The most distinctive residue of this site is an aspartate set among the side chains of methionine, leucine and isoleucine, an acid in otherwise greasy surroundings. It belongs to the tail assembly chaperone of an unclassified Mudcatvirus, and the sequence used here may be a single domain of that protein. The binder was an 81-residue minibinder with two helices. Every structure and every effect described below was computed; none was tested by experiment.

Target sequence: MIAKEFKKFLLDERPIGYRYLQLTKALAIKTVKILPLMAITSVKKPNEKMMNKLDTFIKEGEAIIAEMDSLEPSRLAEKEAYQIRIEELKAARRAKKGK
Starting design: ELIKEKIDEKDEQFDAIARALVKIFKTLVKIWRKIRKVDDDDDDDEDRKDKRKKFKEKLDKLTKKAKRFLKMLEALDDNED

Structure prediction before any mutation:
Amino acid sequence: MIAKEFKKFLLDERPIGYRYLQLTKALAIKTVKILPLMAITSVKKPNEKMMNKLDTFIKEGEAIIAEMDSLEPSRLAEKEAYQIRIEELKAARRAKKGK
Amino acid sequence: ELIKEKIDEKDEQFDAIARALVKIFKTLVKIWRKIRKVDDDDDDDEDRKDKRKKFKEKLDKLTKKAKRFLKMLEALDDNED
């Protein structure tokens, strides 16, 4: 229920924030896949195929972080604009109620 | 207004999770570079075994954290219909 409303909120008011959430989720999935494989290679010497697989996964995760970094200024600006709009609506309601 | 407070709480939770996941990923990159160095540089000895064991312990802890954060992110993005 609240998750549905949070997603709708991001889609409606914070589309850059929603993209950032999707990238964060993708990074989490990649991280969860990489870590067990690395744990195996810390006990057992990996072959070249496993080394290349891990290097590729790591490069993909670094690309996700780079996109997240590129979005960060816009995400924060989007968040600030939303907060300003909310404060303006509150001020307008108080002014109307005052008379 | 109660709904807005809940959304603000979820937004703060999301920000914290995102920062933590980036840190976990950067840490695993550092550990990976160290694992590659140990395998390339060291001859067979007990020091190499001890380093590998310490790396595995840290990786297992990071795995638990990453899985917990993924579950939390899925709860925030429970978008299926």

The aspartate is D55 of the target. In the starting model, the binder's W32 hydrogen-bonded to it and also covered the target's M38, M51, L54 and I58, while the binder's R36 formed a salt bridge with it. Further along helix 1, the binder's F25 and L28 lay in a hydrophobic groove that included the target's I34, L35 and I58. Nearer the start of that helix, acidic binder residues faced the target's R14, R75 and K79. Helix 2 ran along the target's A28, V32, L35 and A39. Each candidate below was built on the parent, the best design at that point.

The first candidate carried V22I, and this substitution was predicted to be neutral, so the parent stayed. V22 sits midway along helix 1, against the target's I65 and M68. Isoleucine met the same two residues, and the extra carbon probably added little because the pocket was already served by a similar greasy side chain.

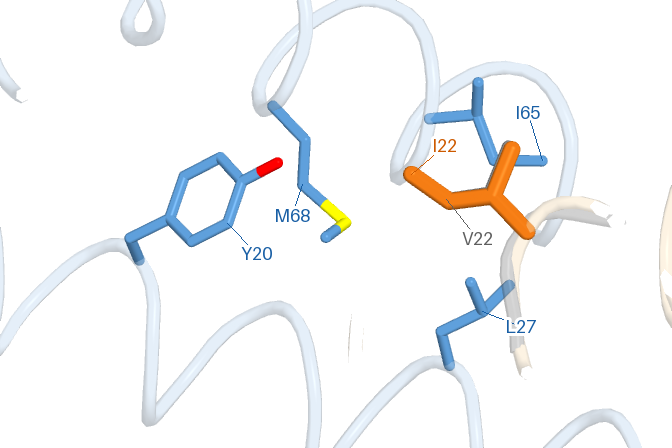
Close-up of V22I, with the old side chain in gray, the new one in orange and the target's Y20, L27, I65 and M68 in blue. Throughout, dashed lines are the polar contacts of just the one model drawn; a bond that most other predictions lack is treated as absent in the text.

The next candidate, L28A, was predicted to be tolerated, and the parent was kept. L28, in the second half of helix 1, touched the target's I34, L35, M38 and I58; alanine kept only L35. The binder's V29 picked up I58, and its K56 reached A39. Those new contacts may have offset part of the loss, though the contacts alone do not settle why so large a trim cost so little.

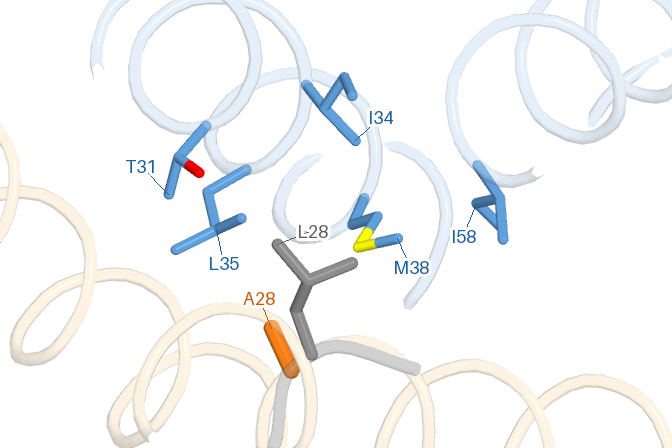
Close-up of L28A with the target's T31, I34, L35, M38 and I58.

L73P followed, and it was predicted to bind worse than the parent, which was retained. L73 lies late in helix 2, where it rested on the target's T24. Proline lost that residue and only grazed A3, while the binder's T63 and K67 let go of L35 and V32. Proline fits poorly inside a helix, which is a likely reason.

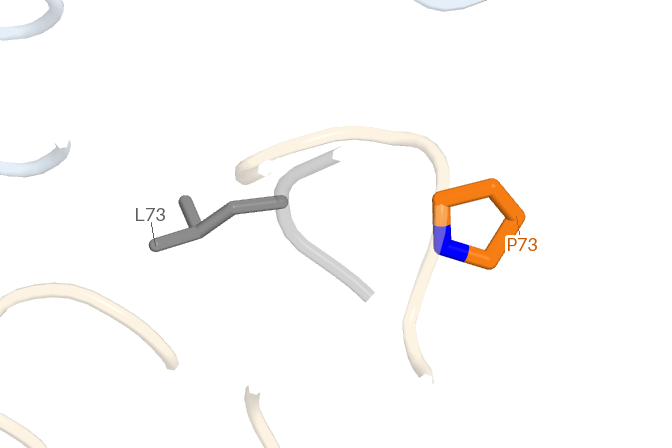
Close-up of L73P, with the old binder laid onto the new pose; no target residue is close enough to be drawn.

Another candidate combined F25Y, F55Y and D77E. Together they were predicted to be neutral, and the parent remained. On helix 1, Y25 gave up its contact with the target's I58 side chain, but its own side chain hydrogen-bonded to the backbone of F57, I58 and G61. On helix 2, Y55 stayed at the margin near S42, and E77 preserved the salt bridge with K25. Tyrosine keeps the aromatic ring, which may be why the groove accepted it.

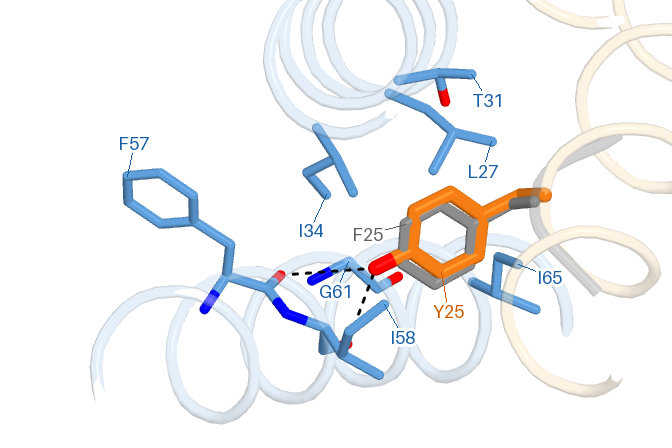
Close-up of F25Y with the target's L27, T31, I34, F57, I58, G61 and I65.

With F14L, the prediction was again no real change, and the parent stood. F14 is in the first half of helix 1, over the target's Y20, L21 and T24. Leucine touched the same three residues, and the binder's A18 added a contact with Y20. An aromatic ring therefore does not seem to be essential here.

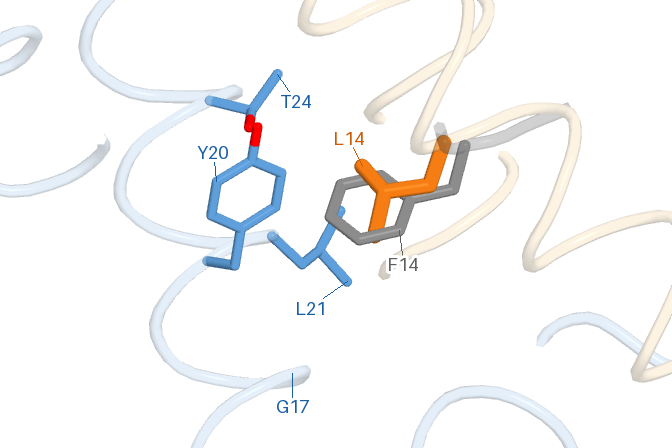
Close-up of F14L with the target's G17, Y20, L21 and T24.

K6D, D15L and L28R were then tried together, and the set was predicted to be strongly deleterious; the parent was kept. D6 lost the target's I2. L15 gave up salt bridges with R75 and K79, and R28 held only M38 of the four residues that leucine had touched. A charge placed among greasy side chains is a plausible contributor, but this candidate cannot divide the blame among its three substitutions.

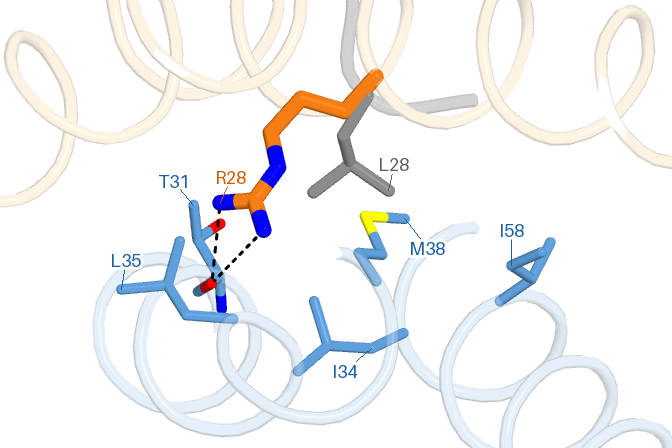
Close-up of L28R with the target's T31, I34, L35, M38 and I58.

The trio F25Y, R36K and F55Y was predicted to be tolerated, without displacing the parent. Y25 made the same side-chain hydrogen bonds to the target's backbone as before, and Y55 stayed at the edge. Near the end of helix 1, K36 still touched M51 and kept the salt bridge with D55. Lysine carries the same positive charge as arginine, which probably explains why the exchange was accepted.

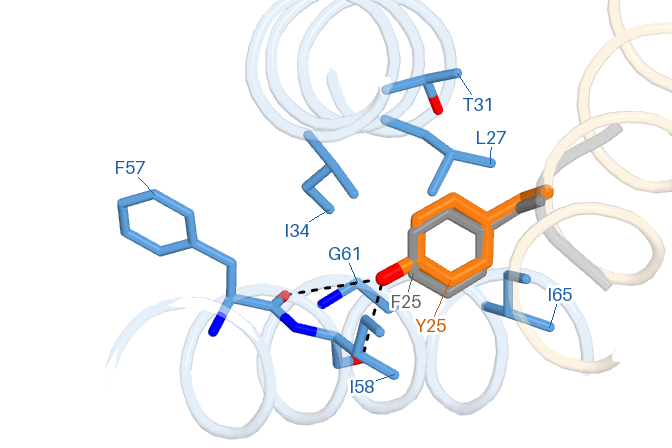
Close-up of F25Y, from the candidate that also carried R36K, with the target's L27, T31, I34, F57, I58, G61 and I65.

D39K, K56Q and D78E came next as a group and were predicted to be neutral, so the parent did not change. In the loop between the helices, K39 moved from the fringe of P46 to a contact with K45, another lysine. On helix 2, Q56 had only a light touch on S42 and V43, and E78 remained peripheral near A3 and K4 of the target. All three positions lie at the rim, where small changes may matter little.

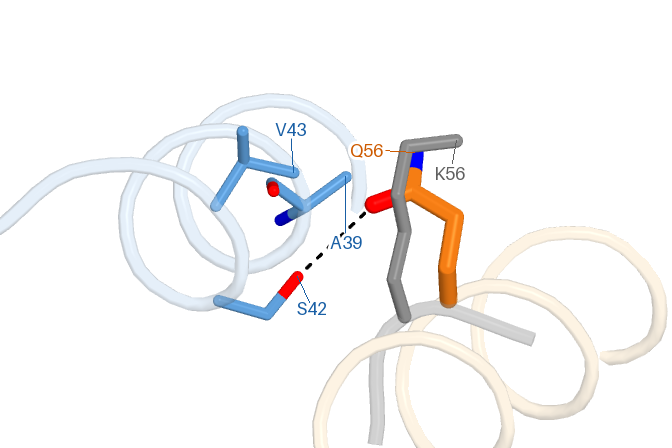
Close-up of K56Q with the target's A39, S42 and V43.

L76S was predicted to have no appreciable effect, and the parent carried on. L76, near the end of helix 2, had touched the target's F6; serine met A3 instead. The binder's F14 shifted from Y20 and T24 toward F6, so the greasy contact lost at one position was partly made up at another, which may account for the balance.

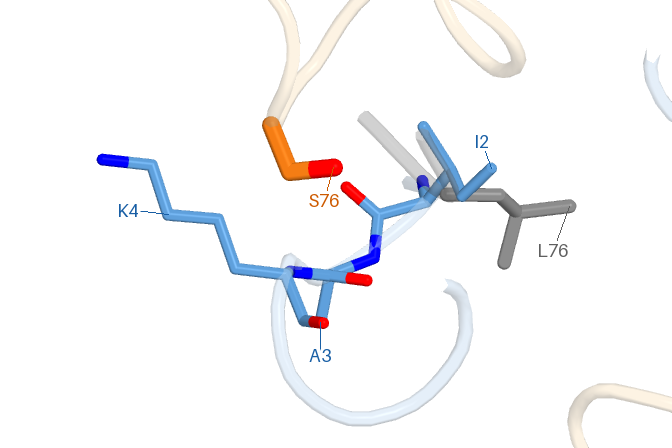
Close-up of L76S, with the old binder laid onto the new pose and the target's I2, A3 and K4.

K10L, D11V and L28V, all on helix 1, were predicted to be neutral in combination, and the parent was retained. L10 still touched the target's I2 and F6. V11 kept F6 but lost its salt bridges with R14 and K79, while the binder's E12 gained one with K79. V28 held L35 and M38. That new salt bridge may have compensated for part of the lost charge pairing.

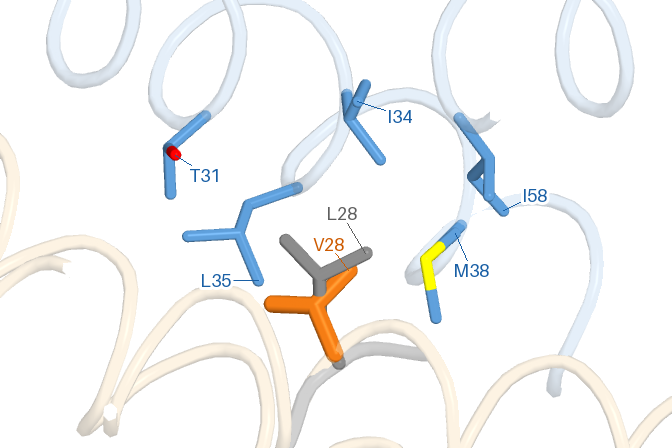
Close-up of L28V with the target's T31, I34, L35, M38 and I58.

F14N, R36Q and L73E were combined in another candidate, which was predicted to be strongly damaging; the parent stayed. N14 kept only the target's L21. Q36 exchanged its salt bridge with D55 for a side-chain hydrogen bond to the backbone of T41, and E73 moved from T24 to K25. Losing the positive charge opposite D55 is one plausible cause, but the three effects cannot be separated here.

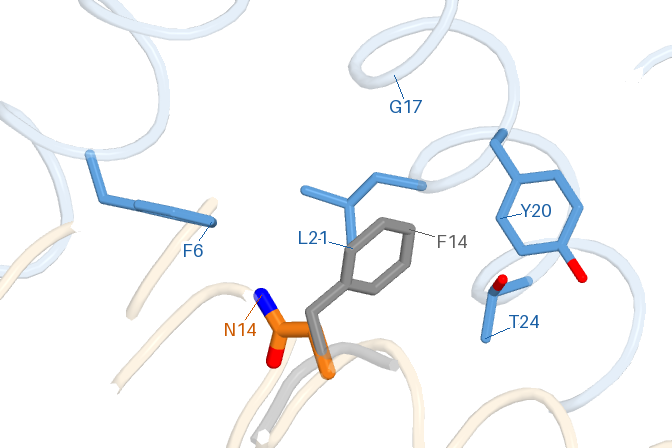
Close-up of F14N with the target's F6, G17, Y20, L21 and T24.

K4E, L73V and D78N were tested together and predicted to be beneficial, so all three were carried forward into a new parent. Near the start of helix 1, E4 kept the target's I86 and added a salt bridge with R93. V73 held T24 and also reached K25, while N78, at the end of helix 2, settled against the target's K4. The acid at position 4 suits a basic neighbor, but the gain belongs to the set, not to any one member.

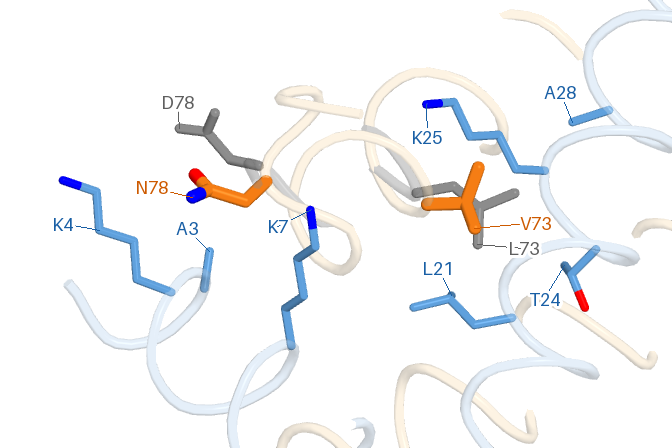
Close-up of L73V and D78N with the target's A3, K4, K7, L21, T24, K25 and A28.

On this new parent, D11L was predicted to be neutral and was not adopted. D11 had bridged the target's R14 and K79; leucine instead lay against L10 and R14. The binder's D8 took up a salt bridge with R14 and its E5 one with K90, although E4 lost R93. Nearby acids may have covered for the missing charge.

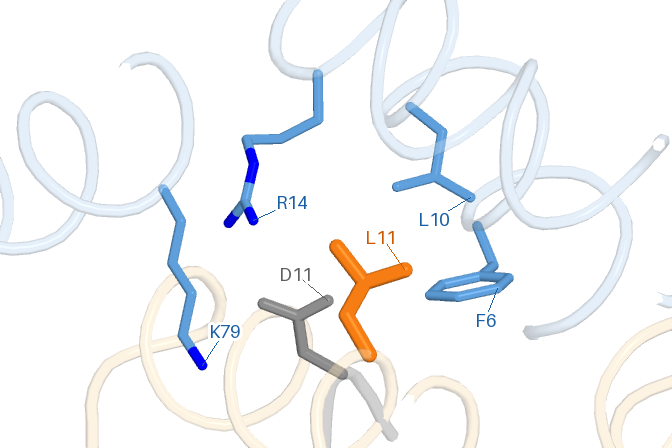
Close-up of D11L with the target's F6, L10, R14 and K79.

D15E was likewise predicted to be tolerated, leaving the parent as it was. On helix 1, glutamate kept both salt bridges, with the target's R75 and K79, and also lay against R75. The negative charge was unchanged, which probably explains the similar result.

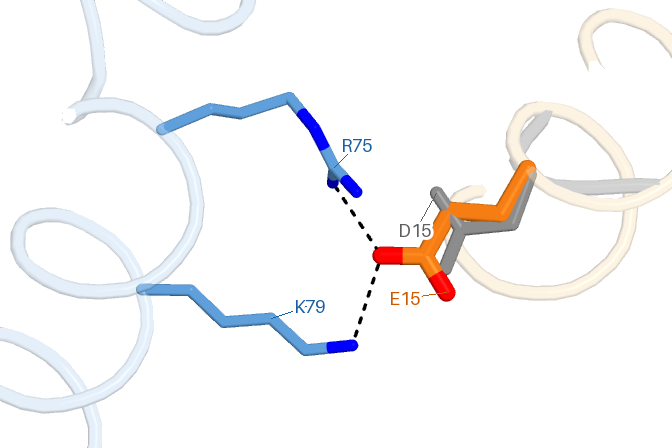
Close-up of D15E with the target's R75 and K79.

L28R, now on its own, was predicted to be deleterious, and the parent was kept. Leucine had touched the target's T31, I34, L35, M38 and I58; arginine kept only L35, and the binder's I31 lost M38. A positive charge is probably a poor match for this greasy groove. The same substitution may therefore have contributed to the earlier, larger loss alongside K6D and D15L.

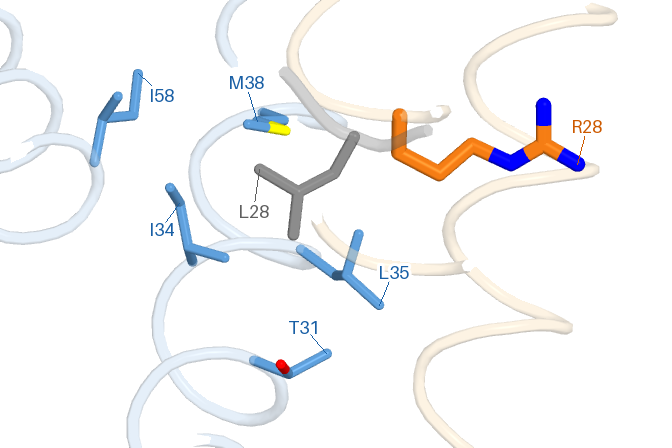
Close-up of L28R, made alone, with the target's T31, I34, L35, M38 and I58.

L62M was predicted to be neutral, and the parent did not change. Midway along helix 2, L62 rested on the target's L35, and methionine did the same. Both side chains are hydrophobic and similar in size, so little difference would be expected.

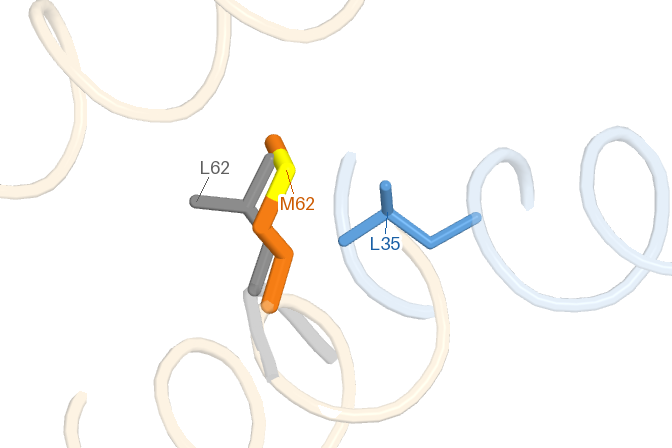
Close-up of L62M with the target's L35.

F14N, this time alone, was predicted to be advantageous, and it became part of the parent. Asparagine gave up the target's F6 and Y20 but kept L21, and it gained both contact and a hydrogen bond with T24. A polar side chain may suit that threonine better than a ring does. No such bond appeared when F14N was combined with R36Q and L73E. The binder's K6 and K10 both lost I2 here, so that contact seems dispensable.

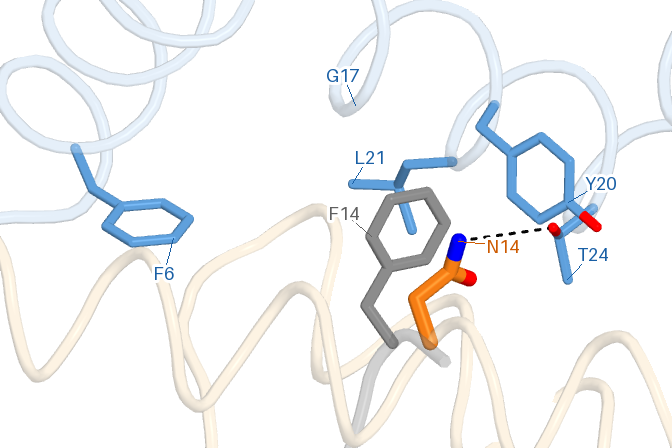
Close-up of F14N, made alone, with the target's F6, G17, Y20, L21 and T24.

L21P, A66L and V73F were introduced together and predicted to be strongly damaging, so the parent held. The whole pose shifted. P21, midway along helix 1, still met the target's A28 and added T24 and L27; L66 touched A28, T31 and V32; and F73 left T24 and K25 for L21. Proline within a helix is a likely source of trouble, but the three changes were not separated.

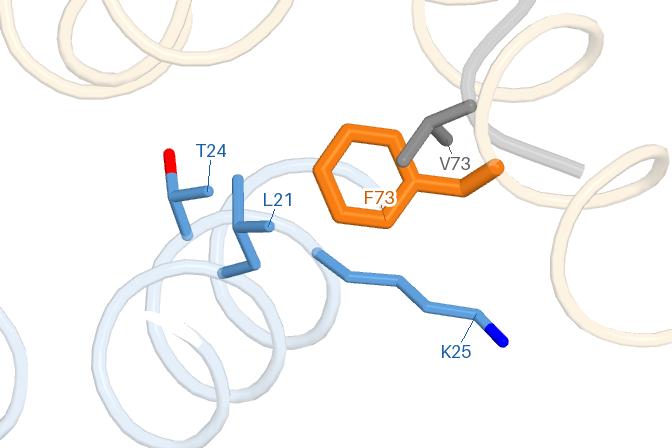
Close-up of V73F, with the old binder laid onto the new pose and the target's L21, T24 and K25.

The best design overall was therefore the parent carrying K4E, F14N, L73V and D78N, predicted to bind far better than the starting design.

Final design: ELIEEKIDEKDEQNDAIARALVKIFKTLVKIWRKIRKVDDDDDDDEDRKDKRKKFKEKLDKLTKKAKRFLKMVEALDNNED

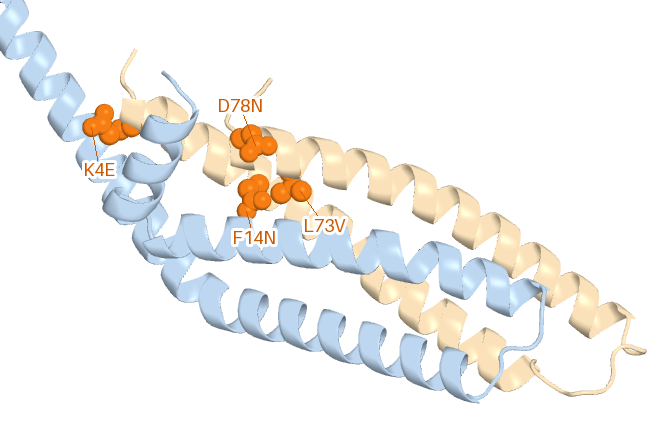
The whole final complex, with the target in pale blue, the binder in pale orange and the side chains that differ from the start as orange spheres.

The predictions favor a binder whose first helix carries most of the interface. At its center, position 25 wants an aromatic side chain: phenylalanine serves, and tyrosine was tolerated in company with other changes. Position 28 should stay uncharged and hydrophobic. Alanine was tolerated alone and valine within a set, whereas arginine was predicted to be harmful even by itself. W32 spans the greasy patch and D55 in the final model, but it was never varied, so its importance is only inferred. Position 36 should probably keep a positive charge for D55; lysine was tolerated in a set, and glutamine appeared only in a strongly damaging one.

Toward the start of helix 1, acids suit the target's basic R14, R75, K79 and K90, though no single pairing looks indispensable: position 11 tolerated leucine. Glutamate at position 4 came with a predicted gain, shared with two other changes. At position 14, leucine matched phenylalanine, and asparagine was favored once it could hydrogen-bond to T24.

Helix 2 mainly needs modest hydrophobic side chains along A28, V32, L35 and A39. Position 62 accepted methionine, and position 73 did well with valine as part of a set. The clearest things to avoid are proline at position 73 and arginine at position 28. Proline at position 21, and glutamate or phenylalanine at position 73, deserve caution, since each was seen only in a strongly damaging combination.